The target was ribosome-binding factor A from Desulfobulbaceae, a bacterial protein that helps the small ribosomal subunit mature. Its binding site ran from a helix, across exposed strands and loops, to the long C-terminal helix.

Target sequence: MSAARRKTSLPPLPGLPARTGKRRPDRIADEIRQEVAALLVAKVQDPRVAKVTILRATVTPDLSQARLYYSVFDEAAAAEAAKGLASAKGFIRSSLAKNLALRVVPALIFEHDRSLAEQEKLERIFQEIKAGEEE

Starting design, a 90-residue minibinder: MRRRRRDRRLIRLEREILRFIERIIYIARAMIEQAELYIERAEREGNPESLKEAIEKLEEILEEIEKMIEKLEAALRELKRIIRRRERRQ

Predicted complex (target, then binder):
């Protein structure tokens, strides 16, 4: 993690709430999630992201990275969705810089949320139980 | 020995059903938020085409939720069958 703070020759002024003006990472993550979701609906014209739902976001404490977790209902479309998100990343980042009052815009990482794997696991368990019951 | 393995599988199945319910709720909340974005866009643009698109997106979202609910209902039916068999053996 790199320090983005500039060196100064002056000490902080006494009595100022110097450290309380920073946004909370959770609030910033929510703002980023909401803005990215809105951009995908309204501004990104790539059909490959049409089936993408942004589930949540996390932001590193130093605000250098934002991780956006997404879901694709049709797993066959997951590879194309990843390509569409990668293609739109620059536009999304530029739009975040314009629309949010952030001093530094985090690097964006899109991660496919694997909660659908739990659905597949459940179905496999049912198939195992169902096959055993046919005896 | 087989009764112990079946008990472990039942417990695992119950836990996986609970995780599945949690995931359905988690995804449905995100889909509802997405639907709100389509509605907000339709309100902002104020034209029939954006309203129609918002309605079509809502219908698509409802279809996906219905598919998830159908999977949950099937899972619960199989759980009920397993539990009824265990009760008969007691």
């Amino acid at each position: 993690m790199s320090a983005a703070r500039r060196k100064t020759s002056l000490p902080p002024l006494p009595g100022l709430p110097a450290r309380t003006g920073k946004r909370r990472p959770d609030r910033i993550a929510d703002e980023i999630r909401q803005e990215v979701a809105a951009l995908l609906v309204a501004k990104v014209q790539d059909p490959r992201v049409a089936k993408v739902t942004i589930l949540r976001a996390t932001v590193t404490p130093d605000l250098s990275q934002a991780r956006l977790y997404y879901s694709v209902f049709d797993e066959a479309a997951a590879a194309e969705a990843a390509k569409g998100l990668a293609s739109a990343k620059g536009f999304i980042r530029s739009s975040l810089a314009k629309n949010l009052a952030l001093r530094v815009v985090p690097a964006l990482i899109f991660e496919h949320d694997r909660s659908l794997a739990e659905q597949e696991k459940l179905e496999r368990i049912f198939q195992e139980i169902k096959a055993g019951e046919e005896e | 020995m087989r009764r112990r393995r079946r008990d472990r599988r039942l417990i695992r199945l119950e836990r996986e059903i609970l995780r599945f319910i949690e995931r359905i709720i988690y995804i449905a909340r995100a889909m509802i938020e997405q639907a709100e974005l389509y509605i907000e866009r339709a309100e902002r643009e104020g034209n029939p085409e954006s309203l129609k698109e918002a309605i079509e997106k809502l219908e698509e979202i409802l279809e996906e939720i219905e598919k998830m609910i159908e999977k949950l209902e099937a899972a619960l039916r199989e759980l009920k069958r397993i539990i009824r068999r265990r009760e008969r053996r007691q």

The binder's first helix made most of the contacts, reaching from target Val41 past Leu55 to Phe126, and its second helix added support. All structures and binding effects described here were predicted by computer, not measured at the bench. Each round swapped binder residues in the running best, and the swaps were carried forward only if the variant outperformed it.

## Round 1: Positions 34 and 57

The swaps were glutamine 34 to glycine and lysine 57 to methionine. Gln34 had hydrogen-bonded to target Thr53 and the Val52 backbone, and Lys57 to the backbone of target Ala50. The variant underperformed the starting design in silico. It could not be placed reliably, perhaps because neither replacement offered a side chain able to donate those bonds.

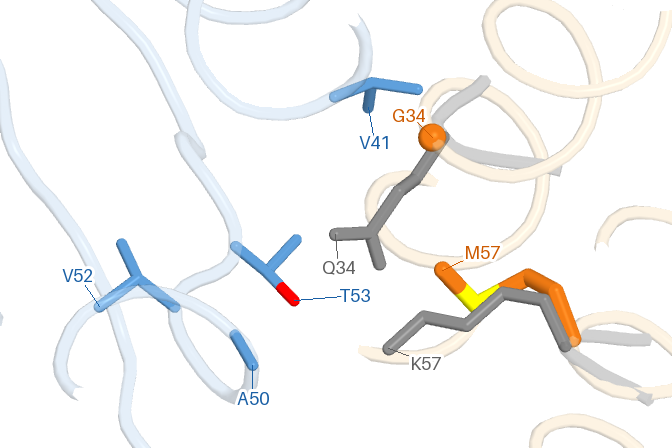
Glutamine 34 to glycine and lysine 57 to methionine are overlaid on the earlier pose near target Ala50, Val52 and Thr53, with old side chains gray, new ones orange and target residues blue. Each close-up shows one of several predicted models, with close polar atoms joined by dashes; some don't hold up in repeat predictions, and the text doesn't count them.

## Round 2: Positions 33 and 82

Next came glutamate 33 to proline and isoleucine 82 to asparagine. Glu33 had formed a salt bridge with target Arg33, while Ile82 had rested on target Ile129. In silico, the pair underperformed. No dependable pose emerged; proline may have disrupted the first helix, and asparagine may have suited a hydrophobic neighbor poorly.

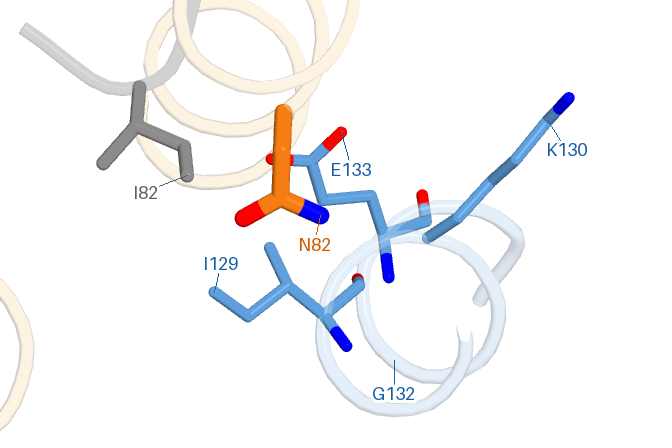
Isoleucine 82 to asparagine is overlaid on the earlier pose beside target Ile129 and Glu133.

## Round 3: Positions 16, 33 and 81

This round combined glutamate 16 to serine, glutamate 33 to tyrosine and arginine 81 to lysine. The glutamates had paired with target Lys121 and Arg33, respectively; Arg81 had no regular partner. The computed outcome was about even. Ser16 grazed target Leu122, and Tyr33 lay against target Gln34 and Ala37, packing that possibly offset the lost salt bridges.

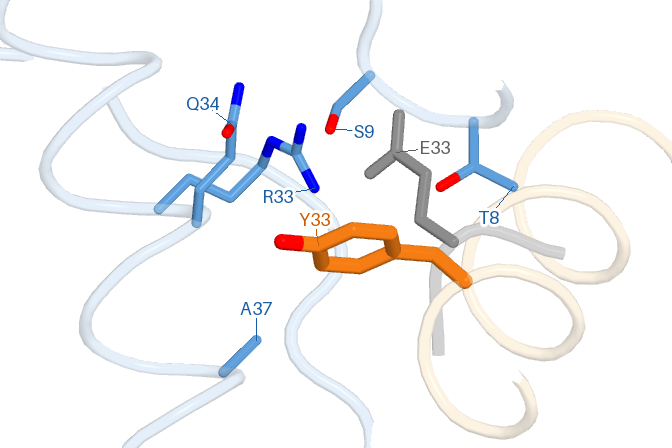
Glutamate 33 to tyrosine appears beside target Arg33, Gln34 and Ala37.

## Round 4: Positions 34, 38 and 81

Glutamine 34 to tryptophan accompanied tyrosine 38 to methionine and arginine 81 to asparagine. Gln34 had bonded to target Val52 and Thr53, Tyr38 had covered target Val41, and Arg81 had been free. The combination underperformed in silico. Its placement was uncertain, but bulky tryptophan plausibly fitted badly where a slimmer polar group had reached the target backbone.

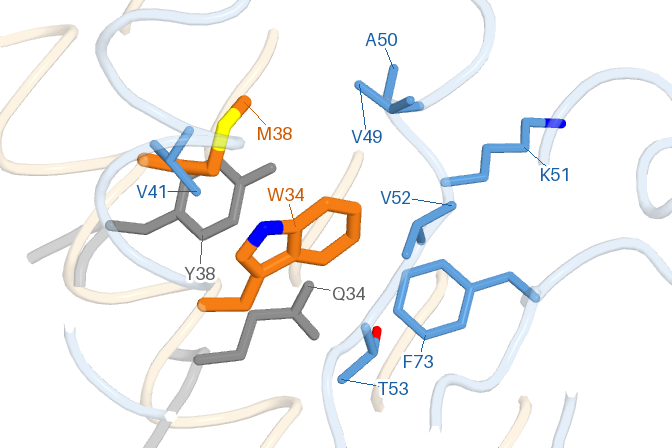
Glutamine 34 to tryptophan and tyrosine 38 to methionine appear near target Val41, Val52 and Thr53.

## Round 5: Positions 31 and 82

Methionine 31 to glutamate and isoleucine 82 to leucine altered residues touching target Phe73 and Ile129, respectively. The variant roughly matched the running best in silico. Glu31 hydrogen-bonded to target Thr53, while Leu82 met target Ile129 and Glu133. Leucine probably preserved its predecessor's hydrophobic role near the end of the second helix.

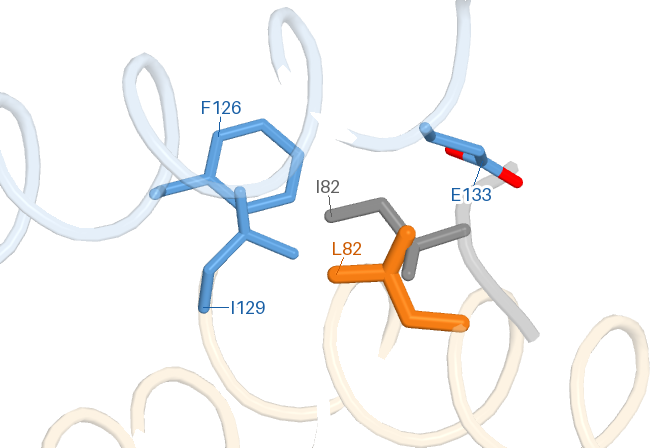
Isoleucine 82 to leucine is shown with target Phe126, Ile129 and Glu133.

## Round 6: Positions 31, 37 and 78

The swaps were methionine 31 to phenylalanine, leucine 37 to glutamine and glutamate 78 to aspartate. On the target, Met31 had touched Phe73, Leu37 had spanned Ala37, Ala38 and Val41, and Glu78 had met Phe126. Performance in silico hardly moved. Phe31 added target Thr53, Gln37 lost target Ala37 and Asp78 kept its partner, so most packing apparently survived.

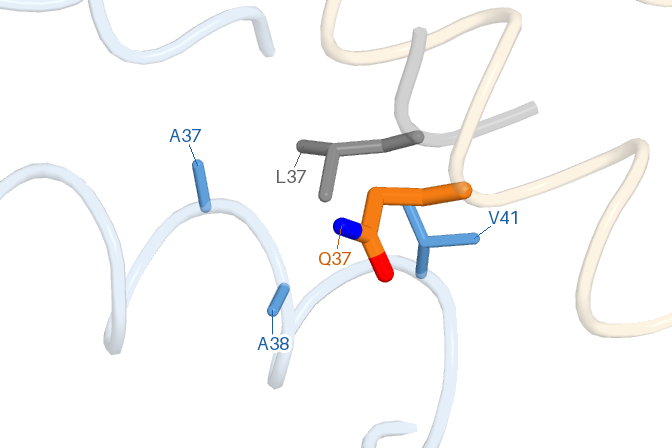
Leucine 37 to glutamine is drawn against target Ala37, Ala38 and Val41.

## Round 7: Positions 9 and 60

Arginine 9 to histidine came with glutamate 60 to aspartate. Arg9 had brushed target Glu128 and Ile129, and Glu60 target Lys51. The result was a near tie in silico. In a shifted pose, His9 skimmed target Glu128 and Asp60 reached target Phe73. Such faint original contacts probably left little to lose.

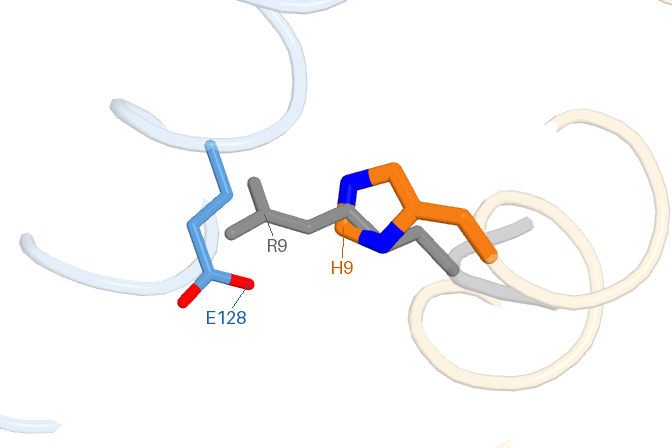
Arginine 9 to histidine appears near target Glu128, with the old binder overlaid on the new pose.

## Round 8: Positions 31 and 60

Methionine 31 to glutamate and glutamate 60 to aspartate were now paired, replacing residues that had contacted target Phe73 and, faintly, Lys51. The variant held about level in silico. Glu31 leaned on target Thr53 and Asp60 formed a salt bridge with target Lys51. Exposed charge pairs compete with water, which may explain the lack of gain.

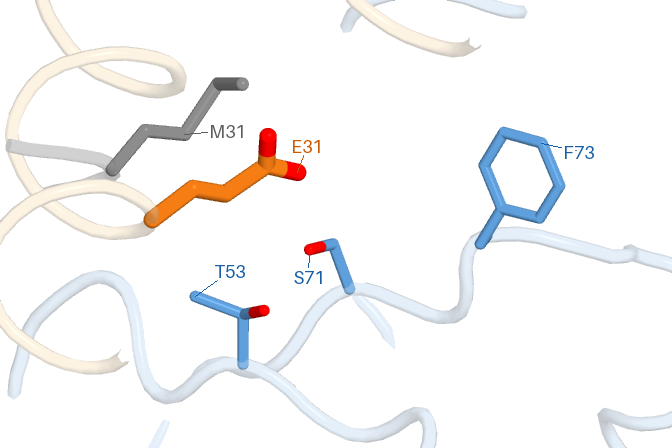
Methionine 31 to glutamate is shown among target Thr53, Ser71 and Phe73.

## Round 9: Positions 16, 27 and 71

This round tried glutamate 16 to tryptophan, isoleucine 27 to tyrosine and lysine 71 to aspartate. Glu16 had engaged target Lys121 and Ile125, Ile27 had grazed target Phe73, Ser115 and Leu116, and Lys71 had no lasting contact. No clear difference emerged in silico.

The pose moved, with Trp16 on target Leu122 and Ile125 and Asp71 making only glancing contacts. Tyr27 packed against target Leu55 and Leu116 and hydrogen-bonded to target Arg56 and Asp113. Lost packing by binder Phe20 and Tyr26 may have cancelled these gains.

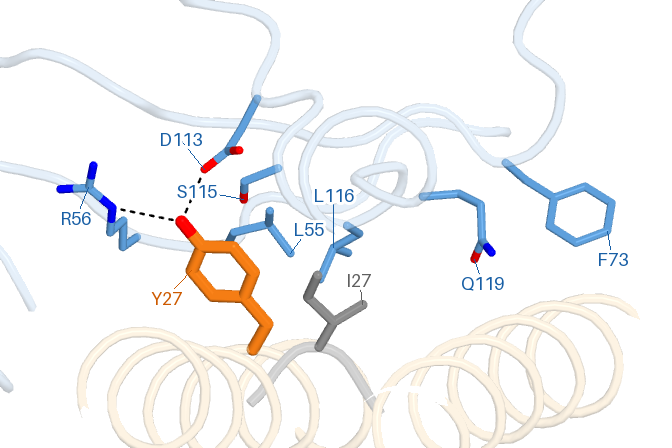
Isoleucine 27 to tyrosine appears with target Leu55, Arg56, Asp113 and Leu116.

## Round 10: Positions 9, 20 and 34

The swaps were arginine 9 to phenylalanine, phenylalanine 20 to arginine and glutamine 34 to lysine. On the target, Arg9 had brushed Glu128 and Ile129, Phe20 had covered Gln119 and Leu122, and Gln34 had bonded to Val52 and Thr53. The variant outperformed the starting design in silico by a wide margin and became the running best.

Lys34 hydrogen-bonded to the backbone of target Ala50 and Val52, whose carbonyl oxygens likely suited its positive tip. Arg20 kept the old packing and added a hydrogen bond to target Gln119, while Phe9 found no steady partner. Binder Lys67, Met68 and Lys71 also settled on target Phe73. No single swap could be credited.

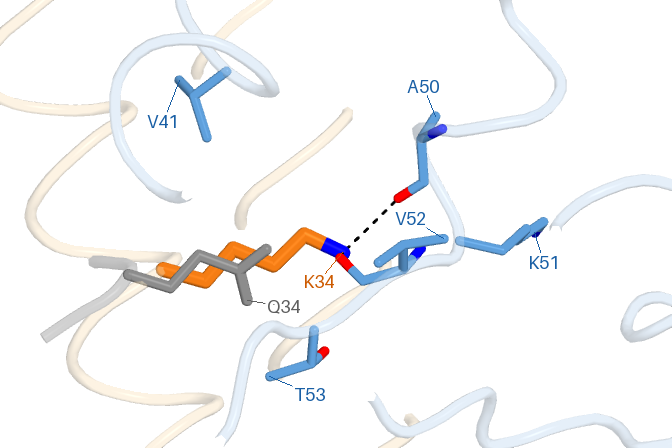
Glutamine 34 to lysine is drawn beside target Ala50, Val52 and Thr53.

## Round 11: Positions 23 and 78

Arginine 23 to glutamate and glutamate 78 to serine changed residues lying on target Ser115 and Phe126, respectively. In silico, the variant was comparable to the new running best. Both contacts persisted, and Glu23 hydrogen-bonded to target Ser115, suggesting that neither original charge was essential.

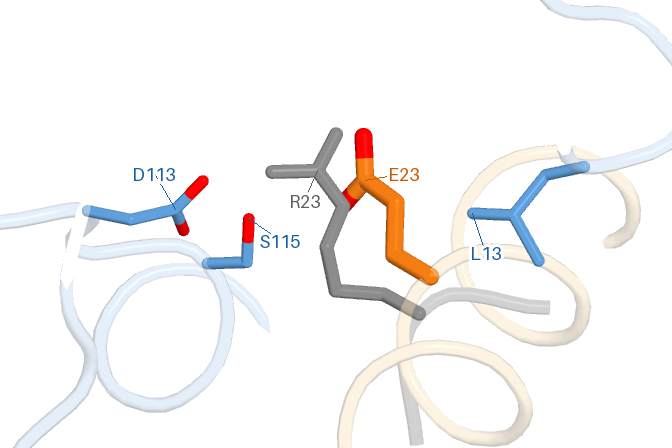
Arginine 23 to glutamate appears near target Asp113 and Ser115.

## Round 12: Positions 20, 30 and 81

Arginine 20 to aspartate joined alanine 30 to leucine and arginine 81 to glutamine. Arg20 had held target Gln119 and Leu122, Ala30 had skimmed the target strand around Ile54, and Arg81 had grazed target Lys130. Together they underperformed in silico. The binder shifted, with Leu30 on target Leu55 and Gln81 on target Phe126, but Asp20 scarcely reached target Leu122. Shorter reach at 20 or crowding at 30 could have been responsible.

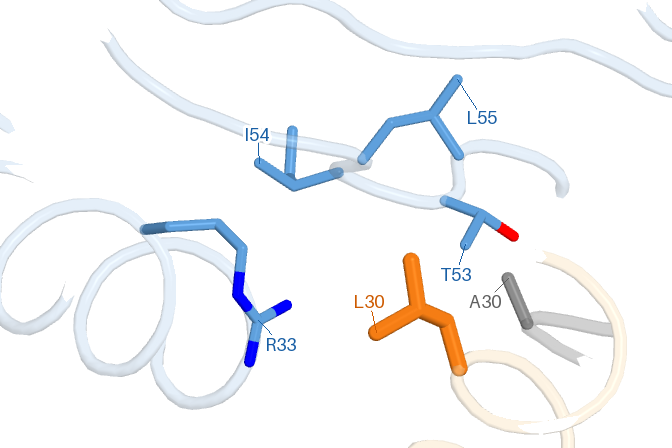
Alanine 30 to leucine is shown with target Thr53, Ile54 and Leu55.

## Round 13: Positions 31, 41 and 85

Next were methionine 31 to isoleucine, arginine 41 to tyrosine and arginine 85 to proline. On the target, Met31 had touched Phe73, Arg41 had engaged Val41 and Ala42, and Arg85 had met Ile129 and Glu133. The computed standing was essentially unchanged. Ile31 brushed target Thr53, Tyr41 retained target Ala42, and Pro85 lost contact. A shift brought binder Arg23 and Ile24 onto target Leu116, possibly compensating.

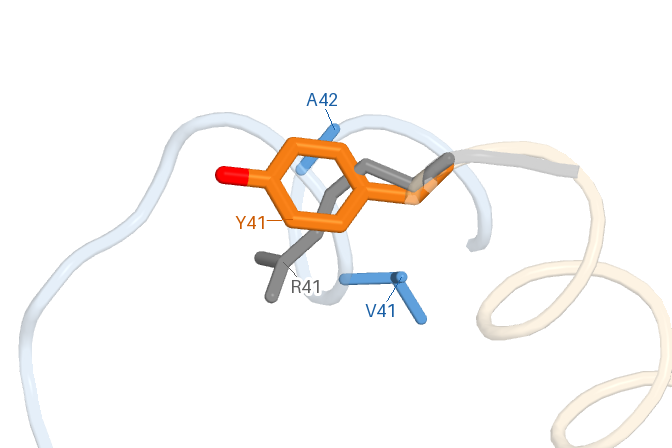
Arginine 41 to tyrosine appears by target Val41 and Ala42, with the old binder overlaid on the new pose.

## Round 14: Positions 31, 71 and 85

Methionine 31 to isoleucine returned with lysine 71 to glutamine and arginine 85 to histidine. Met31 and Lys71 had shared target Phe73, Lys71 had also bonded to target Gln119, and Arg85 had touched target Ile129 and Glu133. This set underperformed in silico. Ile31 met target Thr53, His85 bonded to target Glu133, and Gln71 only grazed target Phe73 and Leu116. Similar losses at Phe73 had just been tolerated, so the contacts gave no clear explanation.

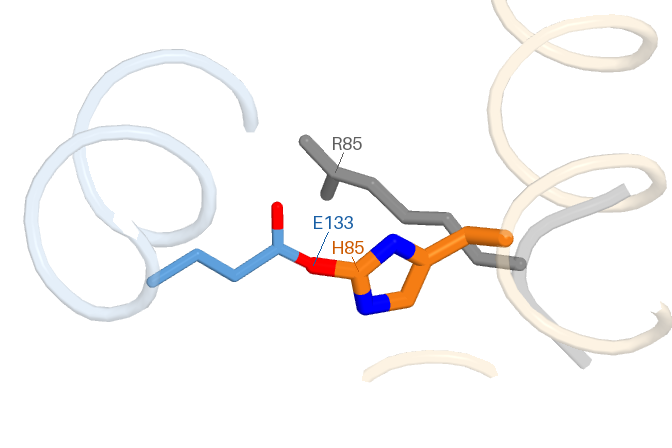
Arginine 85 to histidine appears by target Glu133, with the old binder overlaid on the new pose.

## Round 15: Positions 27 and 34

The swaps were isoleucine 27 to alanine and lysine 34 to leucine. Ile27 had nestled against target Leu55 and Leu116, and Lys34 had bonded to the backbone of target Ala50 and Val52. In silico, the variant underperformed the running best. Ala27 hardly reached either leucine, and Leu34 lay on target Phe73. Reduced hydrophobic packing, lost hydrogen bonds or both probably contributed.

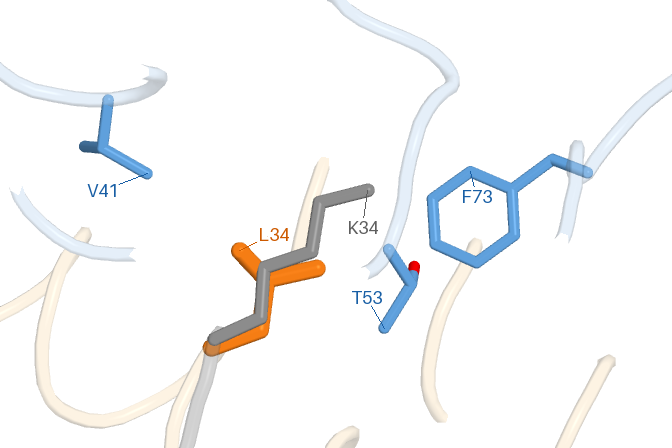
Lysine 34 to leucine appears near target Thr53 and Phe73, with the old binder overlaid on the new pose.

## Round 16: Positions 60, 64 and 78

The second helix received glutamate 60 to alanine, glutamate 64 to tyrosine and glutamate 78 to phenylalanine. Their target partners had been Lys51 (faintly), Phe73 and Phe126, respectively. The trio underperformed in silico. Ala60 lost contact, Tyr64 kept target Phe73, and Phe78 spread over target Leu122, Glu123 and Phe126. The larger rings may have driven the accompanying shift, which took binder Met31 and Met68 off target Phe73.

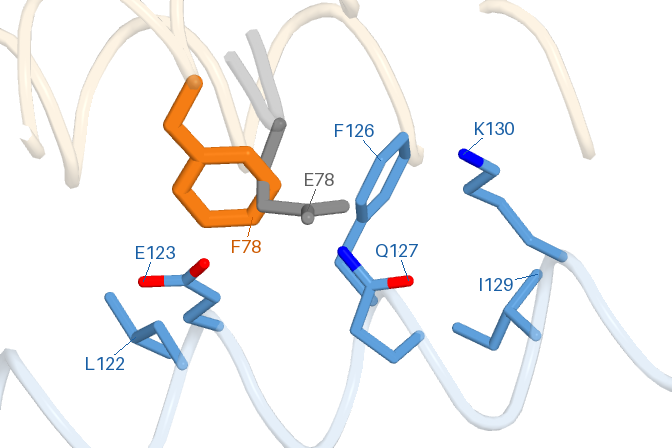
Glutamate 78 to phenylalanine is drawn with target Leu122, Glu123 and Phe126.

## Round 17: Positions 13, 23 and 36

This round combined leucine 13 to arginine, arginine 23 to lysine and glutamate 36 to glutamine. Leu13 had rested on target Ile125 and Ile129, Arg23 on target Ser115, and Glu36 had no steady partner. The variant outperformed the running best in silico and replaced it.

In a shifted pose, Arg13 formed a salt bridge with target Glu123 and lay against Phe126. Lys23 paired with target Asp113, hydrogen-bonded to Ser115 and touched Leu116, while Gln36 stayed free. Better charge matching along this acidic stretch was a plausible reason, though no swap was isolated.

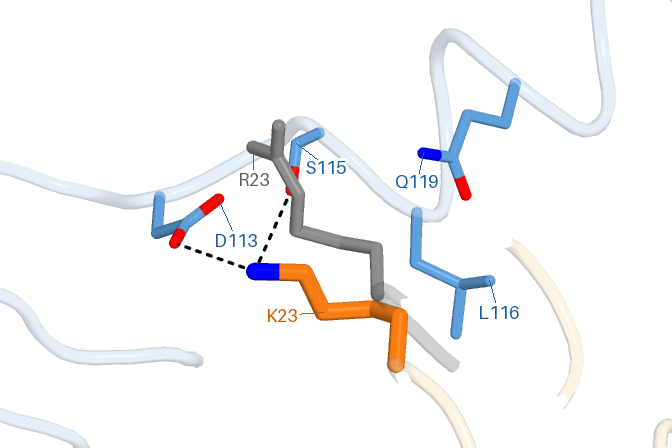
Arginine 23 to lysine is shown among target Asp113, Ser115 and Leu116.

## Round 18: Positions 27 and 36

Isoleucine 27 to methionine came with glutamine 36 to arginine. Ile27 had bridged target Leu55 and Leu116, whereas Gln36 had no lasting contact. The pair underperformed heavily in silico. Met27 kept only target Leu116, and Arg36 remained unengaged. Losing target Leu55, which the tolerated tyrosine had reached, may have mattered, although the added charge could not be ruled out.

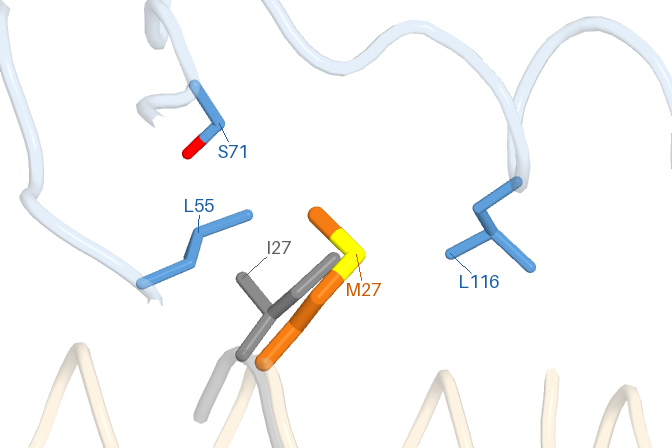
Isoleucine 27 to methionine appears with target Leu55, Ser71 and Leu116.

## Round 19: Positions 23 and 26

The swaps were lysine 23 to asparagine and tyrosine 26 to leucine. Lys23 had engaged target Asp113, Ser115 and Leu116; Tyr26 had covered target Leu55 and Arg56 and bonded to the Leu55 backbone. Outperforming in silico, this variant became the running best. Asn23 gave up the salt bridge but hydrogen-bonded to target Ser115 and Gln119 and still touched Leu116. Leu26 packed against target Leu55. The compact amide and smaller hydrophobic side chain may together have fitted more closely.

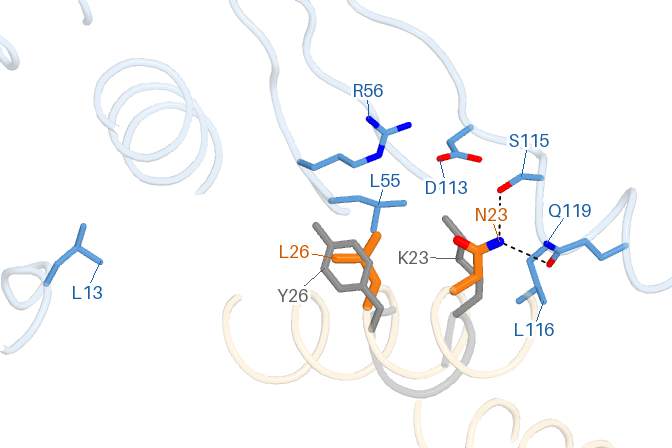
Lysine 23 to asparagine and tyrosine 26 to leucine appear with target Leu55, Ser115, Leu116 and Gln119.

## What the predictions favored

The overall best design carried the swaps from rounds 10, 17 and 19 and far outperformed the start in silico, with a confidently predicted interface.

Final sequence: MRRRRRDRFLIRREREILRRIENIILIARAMIEKAQLYIERAEREGNPESLKEAIEKLEEILEEIEKMIEKLEAALRELKRIIRRRERRQ

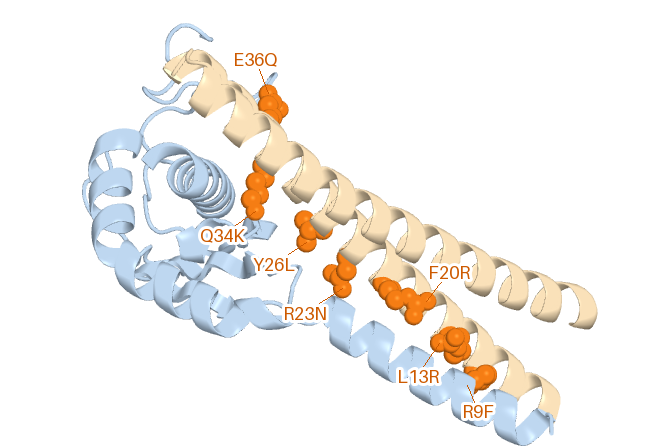
The final complex shows the target in pale blue and the binder in pale orange, with side chains that differ from the start as orange spheres.

The predictions favored a hydrophobic center flanked by polar anchors, although swaps were always judged in groups. Binder Leu26, Ile27 and Ala30 covered target Leu55, while binder Ile24, Ile27 and Met68 met target Leu116. Binder Leu37, Tyr38 and Arg41 gathered around target Val41, and second-helix Glu64, Lys67 and Met68 around target Phe73.

The favored anchors were lysine at 34 for the backbone of target Ala50 and Val52, a compact amide at 23 for target Ser115 and Gln119, and long, positive side chains at 13 and 20 for target Glu123. Position 31 accepted varied chemistry. The predictions disfavored combinations that removed the hydrogen-bond donor at 34, loosened position 27 from target Leu55, put a short acid at 20 or proline at 33, or added aromatic bulk at 64 and 78.